Interviewer: The target is a type II toxin-antitoxin system RelE/ParE family toxin from Parabacteroides.

Target sequence: MEIRSSKLFKQQVTDLVCYLKVTFGKRIAFRVKSEIEKKVFLLKLFPNMGTVEPLLEEEPLVYRYLVIKHNKILYTVEENYIFIHLLWDCRQDPGHLMELIKDVD

Starting minibinder sequence: SPNLSPEDRLILRRLRATIIKYNLDFRMSVLVAFALAIAYGVPEAREALEAAFAIIDDLTEEEIIEAARRFFRGHPRLRRLFDGFVEIWRELQ

Modelled complex:
Amino acid sequence: MEIRSSKLFKQQVTDLVCYLKVTFGKRIAFRVKSEIEKKVFLLKLFPNMGTVEPLLEEEPLVYRYLVIKHNKILYTVEENYIFIHLLWDCRQDPGHLMELIKDVD
Amino acid sequence: SPNLSPEDRLILRRLRATIIKYNLDFRMSVLVAFALAIAYGVPEAREALEAAFAIIDDLTEEEIIEAARRFFRGHPRLRRLFDGFVEIWRELQ
Repeated sequence: MEIRSSKLFKQQVTDLVCYLKVTFGKRIAFRVKSEIEKKVFLLKLFPNMGTVEPLLEEEPLVYRYLVIKHNKILYTVEENYIFIHLLWDCRQDPGHLMELIKDVD
Repeated sequence: SPNLSPEDRLILRRLRATIIKYNLDFRMSVLVAFALAIAYGVPEAREALEAAFAIIDDLTEEEIIEAARRFFRGHPRLRRLFDGFVEIWRELQ
């Protein structure tokens, strides 16, 4: 199944990897980037492997997530592709997730 | 192997096809193997998949094989599936 990502998700991954490189060094940053890439590849083969996001149960779409460290990779399974909406830092206020998802294009 | 169920042979056949189709490296092949096992009704492989994500980039191929075999010591079906995966990998190299 084809994978498509929001501009927001792409920027969030870039920002996370940059932050990790500066803070913890190149090795840790690229390991986390590699884990994201591997998990996104698994979605291609197993679209429904992610956990249903309970905070978004009332939304028309079924939102699912994969975990990496303290983040969620939030996605939906569309008719012919998977759409990755955003990378959510679980340490943030859960109410902000509802607002952030509305800004994804 | 005569010890593999029809379902387990199907898992390994699909694993071989996936490795070839996507030209997977060893580490990605291990992760796909565990995800296929989960999808085909071996939910015990979920713990292995989660553990593998934590450490797989830090280990050599030989260390990954040893760690998986120790992890599956109490789970003969997962051990046989993993040994079948290792056979497939070595044939493809």

Designer: All structures and binding effects here are computed predictions, not measurements.

Interviewer: The first trial is L36F, in the binder's second helix, where the leucine rests against target F46. Does it improve predicted binding?

Designer: Yes. The phenylalanine also meets target F46, and an aromatic ring probably covers that ring better than leucine does. L36F joins the parent sequence, the best design so far, on which each new trial is built.

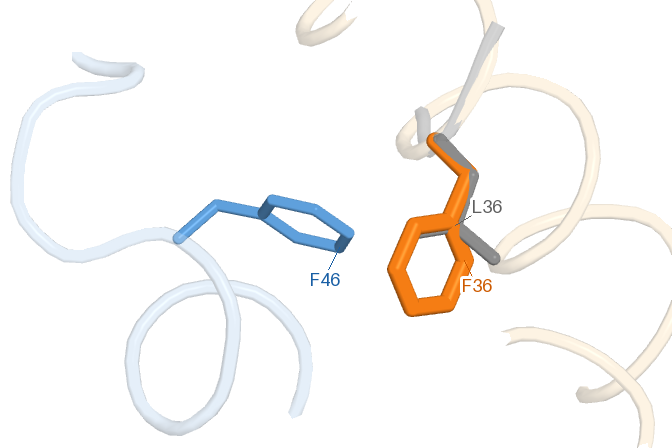
Binder swap L36F beside target F46, with the old side chain gray, the new one orange and the target residue blue. Dashes in these pictures mark polar contacts in a single prediction; a bond that most other predictions lack is treated as absent in the text.

Interviewer: Binder F71, in the fourth helix, has no stable contact with the target. Does F71H make this a better binder?

Designer: No, it is predicted to be about the same. Histidine doesn't engage the target either, which may be why the swap matters so little. The parent sequence keeps F71.

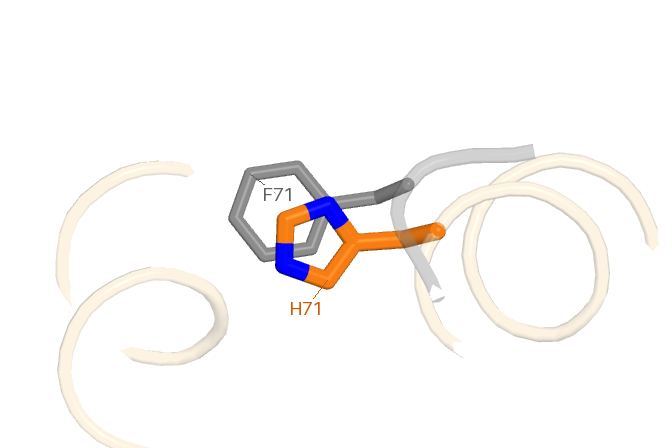
Binder swap F71H, with no target residue near enough to draw.

Interviewer: Binder L24 sits in a loop, against target F41. Would you call L24E beneficial, detrimental or neutral?

Designer: Detrimental, by prediction. Glutamate still reaches target F41, but a carboxylate prefers water and is probably a poor partner for a nonpolar ring. L24 stays.

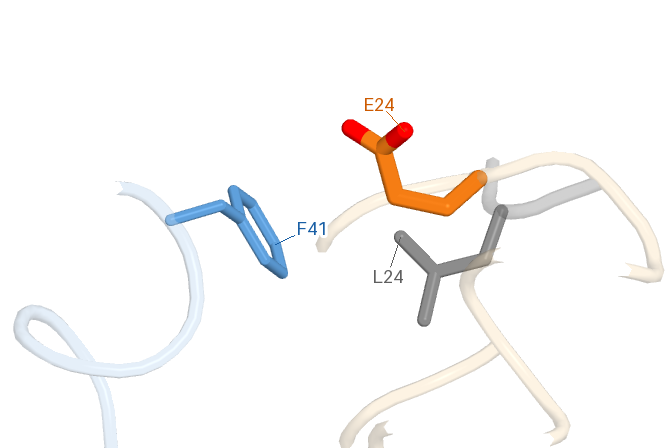
Binder swap L24E next to target F41.

Interviewer: Next is M28Y+L31W+V32F, in the second helix. Binder M28 contacts target K38, F41 and L42, binder L31 meets target K38, and binder V32 meets target L45. Is this a gain in affinity?

Designer: No, predicted affinity falls sharply, and the swaps are dropped. The variant can't be placed reliably on the target, so its contacts are unknown. Three larger side chains may overcrowd this face of the helix, but no single swap can be blamed.

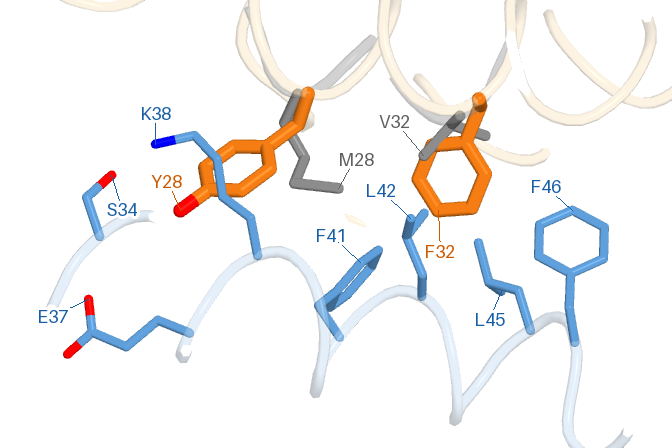
Binder swaps M28Y+V32F overlaid on the parent sequence's pose, with target K38, F41, L42, L45 and F46 among the residues drawn.

Interviewer: Take M28R alone, replacing that methionine among target K38, F41 and L42. Which way does affinity shift?

Designer: Downward, and the predicted drop is large. Arginine only grazes target F41. It probably loses the methionine's nonpolar fit while bringing a positive charge toward target K38. The parent sequence keeps M28.

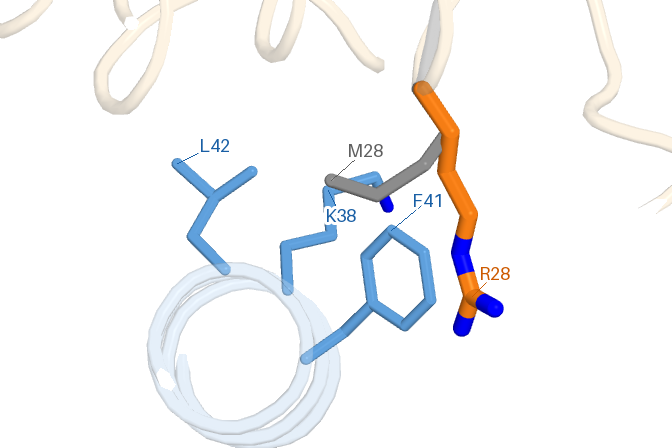
Binder swap M28R with target K38, F41 and L42.

Interviewer: Binder Y22, in the first helix, lies against target F41 and L45. I need something at least as good as the parent sequence. Does Y22F clear that bar?

Designer: No, it is predicted to fall short, so Y22 stays. Phenylalanine touches the same target residues. The missing hydroxyl seems to matter, but the contacts don't show why.

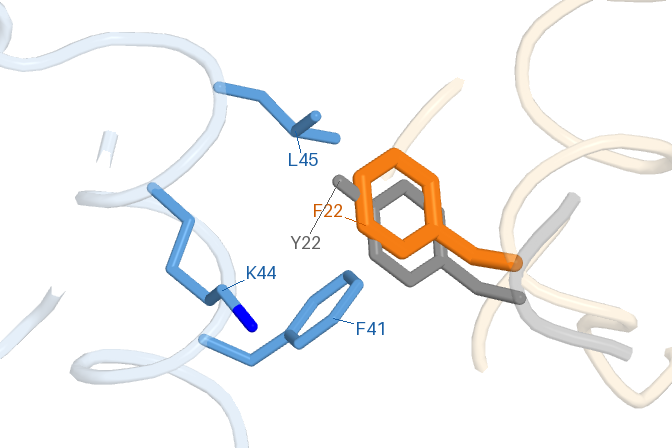
Binder swap Y22F with target F41, K44 and L45.

Interviewer: Binder E44 is a loop residue with no lasting target contact. Does E44G improve binding?

Designer: Yes, in the prediction, and it is carried forward. Glycine doesn't engage the target either, but binder L49 now meets target L42. Glycine allows backbone angles that other residues resist, so the loop may let the neighboring helix settle differently.

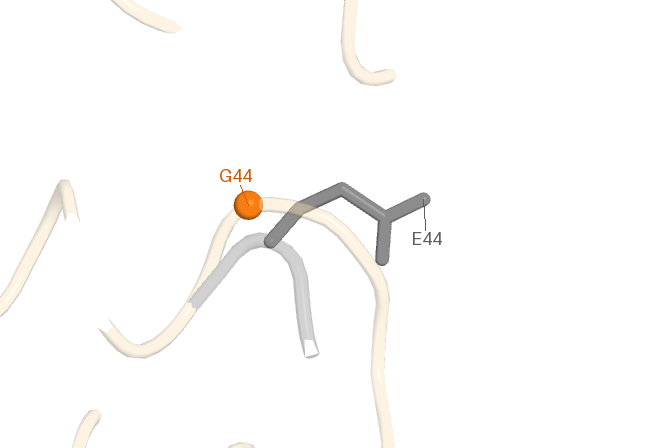
Binder swap E44G, with no target residue within drawing distance.

Interviewer: Binder F53, in the third helix, lies across target E35, K38, K39 and L42. Does F53Q make a better binder?

Designer: No, a far worse one, as modelled. Glutamine touches target K39 and hydrogen-bonds to it, but loses the other contacts, and binder T18 comes away from target L45. Even charged side chains have nonpolar stems, and a ring covering those is probably worth more than the hydrogen bond. F53 stays.

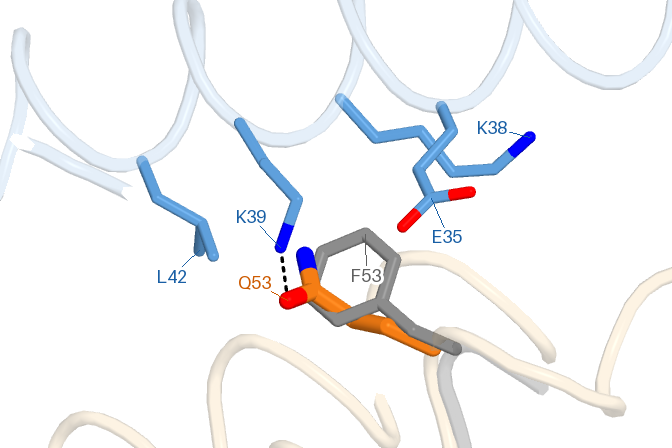
Binder swap F53Q among target E35, K38, K39 and L42.

Interviewer: In the same helix, binder D58 forms salt bridges with target R27 and R31. Is D58E beneficial, detrimental or neutral?

Designer: Neutral, by prediction. Glutamate keeps both bridges and also leans on target R31. Arginines are long and flexible, so they probably accommodate either acid. The parent sequence keeps D58.

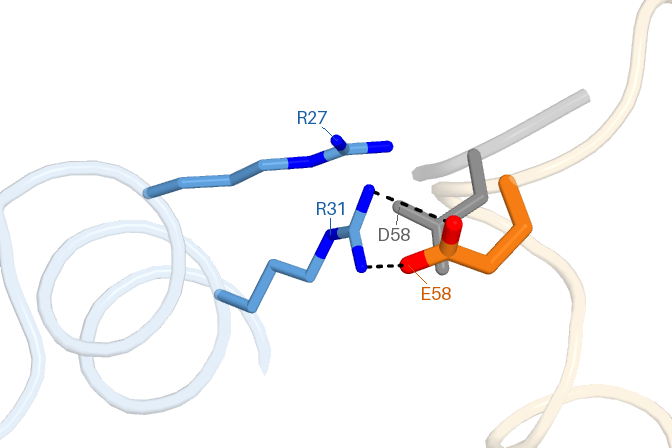
Binder swap D58E with target R27 and R31.

Interviewer: Now consider L31V+A35G+A54E. In the second helix, binder L31 touches target K38 and binder A35 touches target F46. Binder A54, in the third, has no steady partner. Does the combination gain affinity?

Designer: Yes, predicted affinity improves, and all three swaps enter the parent sequence. Binder V31 meets target K38 and L42, while binder G35 just brushes target L42, F46 and M49. Binder E54 forms salt bridges with target R31 and K69, plus a backbone hydrogen bond with that arginine.

Elsewhere, binder V32 gains target F41, and binder E50 pairs with target K39, though it also nears the like charge of target E35. Binder M28, L49 and F53 all lose target L42. Smaller side chains and new charge pairs may reseat the binder, but the credit can't be assigned to one swap.

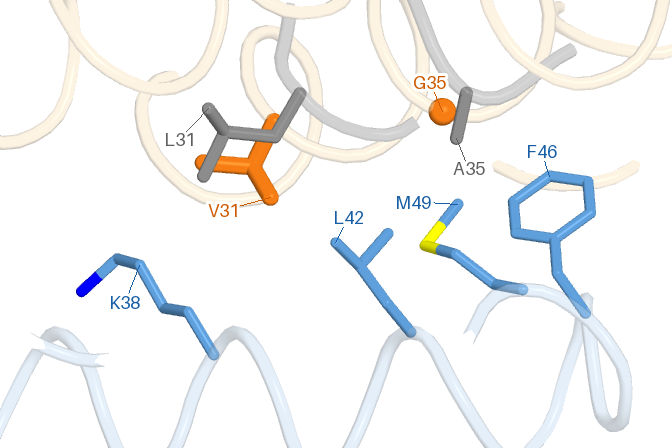
Binder swaps L31V+A35G with target K38, L42, F46 and M49.

Interviewer: Next is M28L+A48F+E54K. Binder M28 now touches target K38 and F41, binder A48 in the third helix has no stable contact, and binder E54 bridges to target R31 and K69. Where does affinity go?

Designer: It is predicted to drop steeply, so none of these is kept. Binder L28 retains the methionine's partners, and binder F48 finds none. Binder K54 loses the salt bridges and hydrogen bond, only skimming target R31. Charge reversal beside two positive residues is a plausible cause, though the other swaps could contribute.

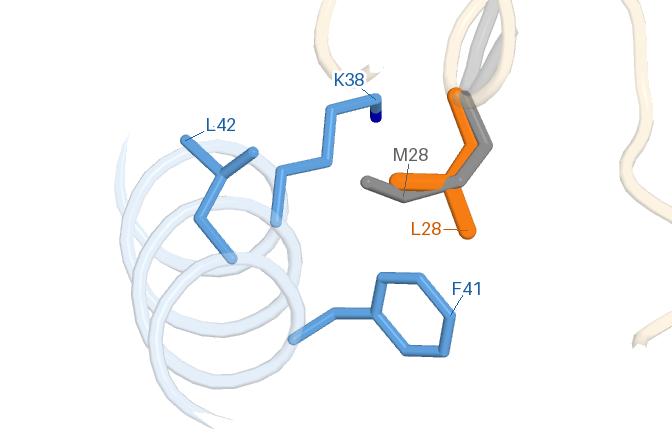
Binder swap M28L with target K38, F41 and L42.

Interviewer: Binder V32 contacts target F41 and L45, and binder F36 contacts target F46. Binder D57, in the third helix, touches target F30, hydrogen-bonds to target S34 and forms a salt bridge with target K38. Is V32D+F36Y+D57E at least as good as the parent sequence?

Designer: No, it falls far short in the prediction and is set aside. No dependable bound arrangement emerges, so there are no new contacts to read. Burying aspartate against target F41 and L45 could be costly, but this trial doesn't separate the swaps.

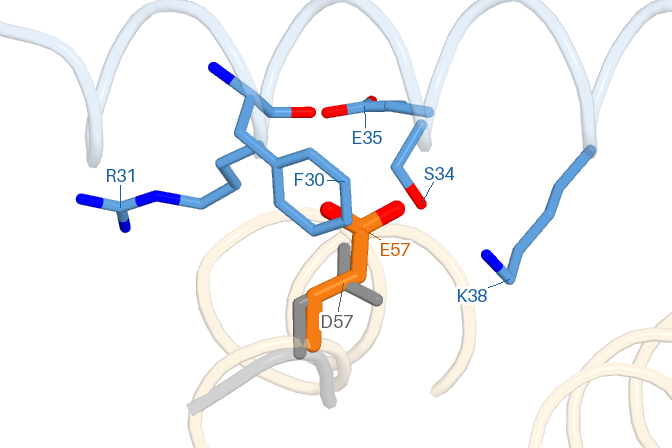
Binder swap D57E overlaid on the parent sequence's pose, with target F30, R31, S34, E35 and K38.

Interviewer: D57T alone replaces that same aspartate facing target F30, S34 and K38. Does it improve binding?

Designer: No, the predicted effect is roughly neutral. Threonine gives up the hydrogen bond and salt bridge and rests against target F30 and R31. Meanwhile, binder I38 reaches target M49, and binder R46 hydrogen-bonds to that methionine's backbone. The gains may offset the losses. D57 stays.

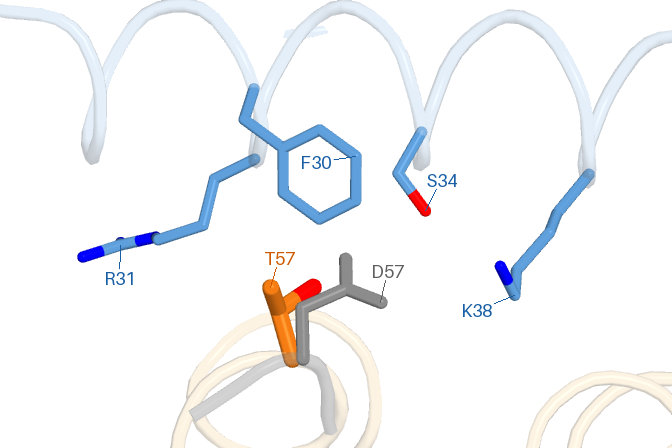
Binder swap D57T with target F30, R31, S34 and K38.

Interviewer: In the parent sequence, R46 of the third helix makes only glancing contact with target M49. Does R46K give a better binder?

Designer: No, it is modelled as much the same, and isn't kept. Lysine preserves the charge but has no steady target contact, suggesting that the arginine's light touch contributes little.

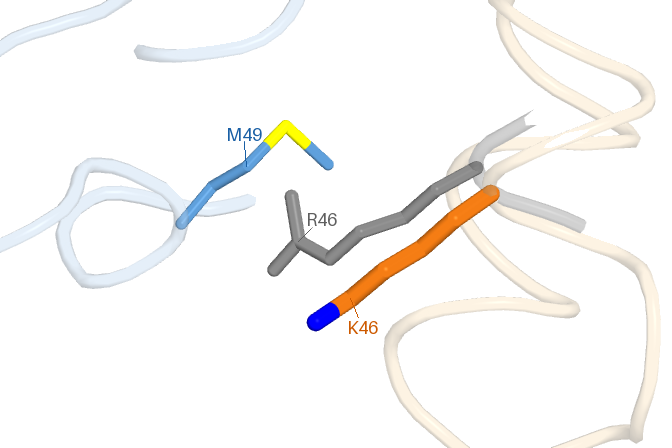
Binder swap R46K near target M49.

Interviewer: Binder A39, in the second helix, sits against target F46. Which label fits A39L: beneficial, detrimental or neutral?

Designer: Neutral is the prediction. Leucine still meets target F46. Binder M28 and L49 regain target L42, and binder R46 hydrogen-bonds to the backbone of target M49, but binder V31 loses target K38. The interface seems to absorb the extra bulk without net benefit, so A39 stays.

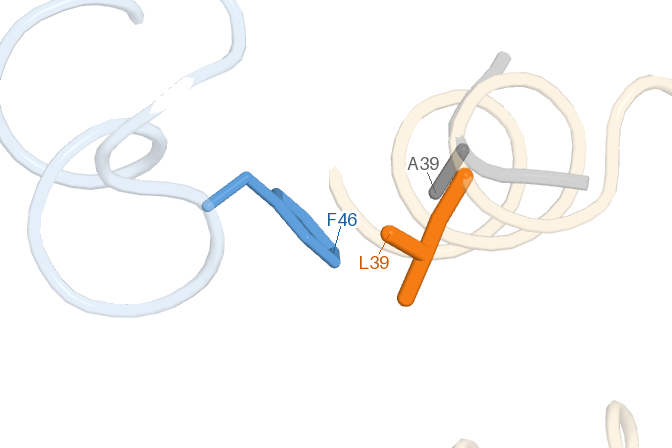
Binder swap A39L beside target F46.

Interviewer: In the current parent sequence, F53 covers target E35, K38 and K39. Is F53Q a gain-of-affinity swap in this setting?

Designer: No, it again greatly reduces predicted affinity, and F53 remains. Glutamine touches target E35 and K39, hydrogen-bonding to the latter, but loses target K38. Binder L49 regains target L42, while binder D57 leaves target F30 and binder E54 nears the like charge of target E35. The same result in two backgrounds suggests that the broad nonpolar ring matters.

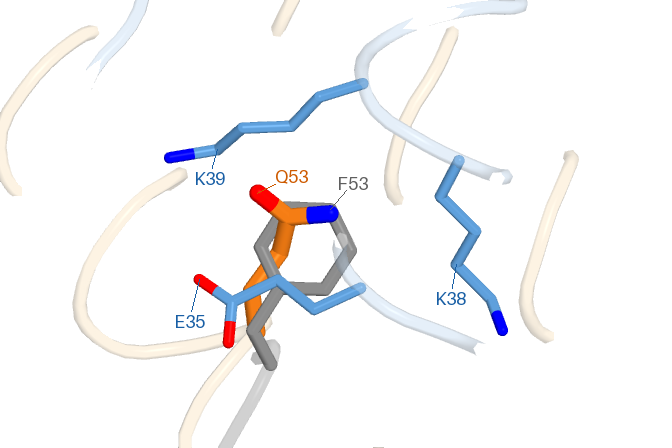
Binder swap F53Q with target E35, K38 and K39.

Interviewer: Binder E54 has its salt bridges to target R31 and K69, and its backbone hydrogen bond with the former. In which direction does E54Q move affinity?

Designer: Neither; predicted affinity is about unchanged, and E54 stays. Glutamine only grazes target R31, while binder R46 gains a hydrogen bond to the backbone of target M49. Either that compensates or the bridges add little. This cautions against crediting the earlier three-swap gain to the glutamate's charge.

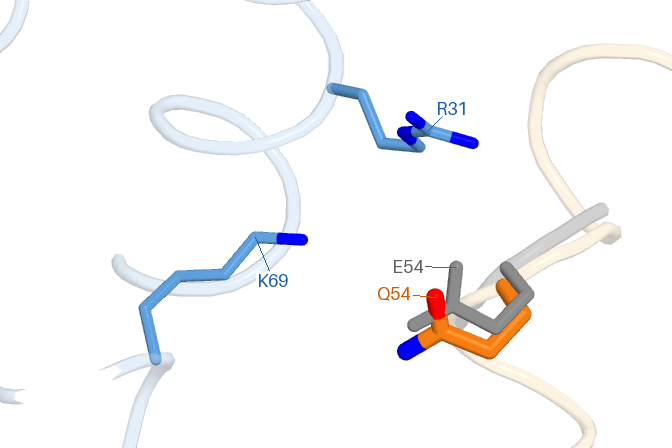
Binder swap E54Q with target R31 and K69.

Interviewer: Which design comes out best overall?

Designer: The one carrying L31V+A35G+L36F+E44G+A54E. It is predicted to bind far better than the start, with a confidently modelled interface.

Its sequence is: SPNLSPEDRLILRRLRATIIKYNLDFRMSVVVAFGFAIAYGVPGAREALEAAFEIIDDLTEEEIIEAARRFFRGHPRLRRLFDGFVEIWRELQ

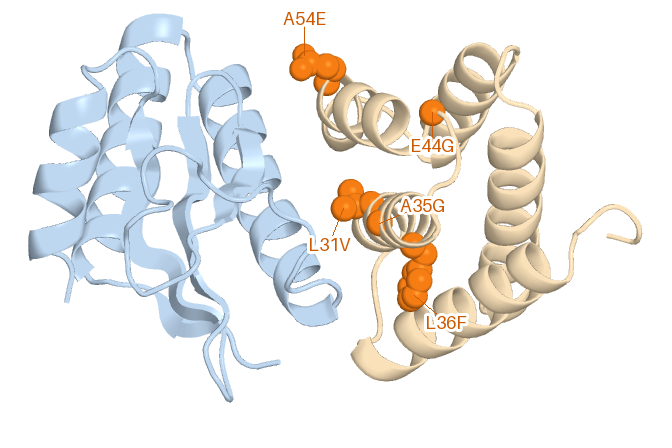
The whole final complex, with the target pale blue, the binder pale orange and the side chains that differ from the start as orange spheres.

Interviewer: What does this target want from a binder?

Designer: The predictions favor nonpolar cover for target F41, L42, L45 and F46. On the binder, that means tyrosine over phenylalanine at 22, leucine over glutamate at 24, methionine over arginine at 28 and phenylalanine over leucine at 36, with T18, V31, V32 and A39 completing the patch. They strongly favor keeping binder F53 across target E35, K38 and K39. Glycine at binder position 44 helps, apparently indirectly, while binder V31, G35 and E54 are supported only as a group.

Binder E50, E54 and D57 complement the target's positive residues, though a neutral polar side chain is tolerated at either 54 or 57. The predictions argue against glutamate at binder position 24, arginine at 28 and glutamine at 53. Less certainly, because those swaps come in groups, they also warn against crowding positions 28, 31 and 32 with aromatics, placing an acid at 32 or reversing the charge at 54.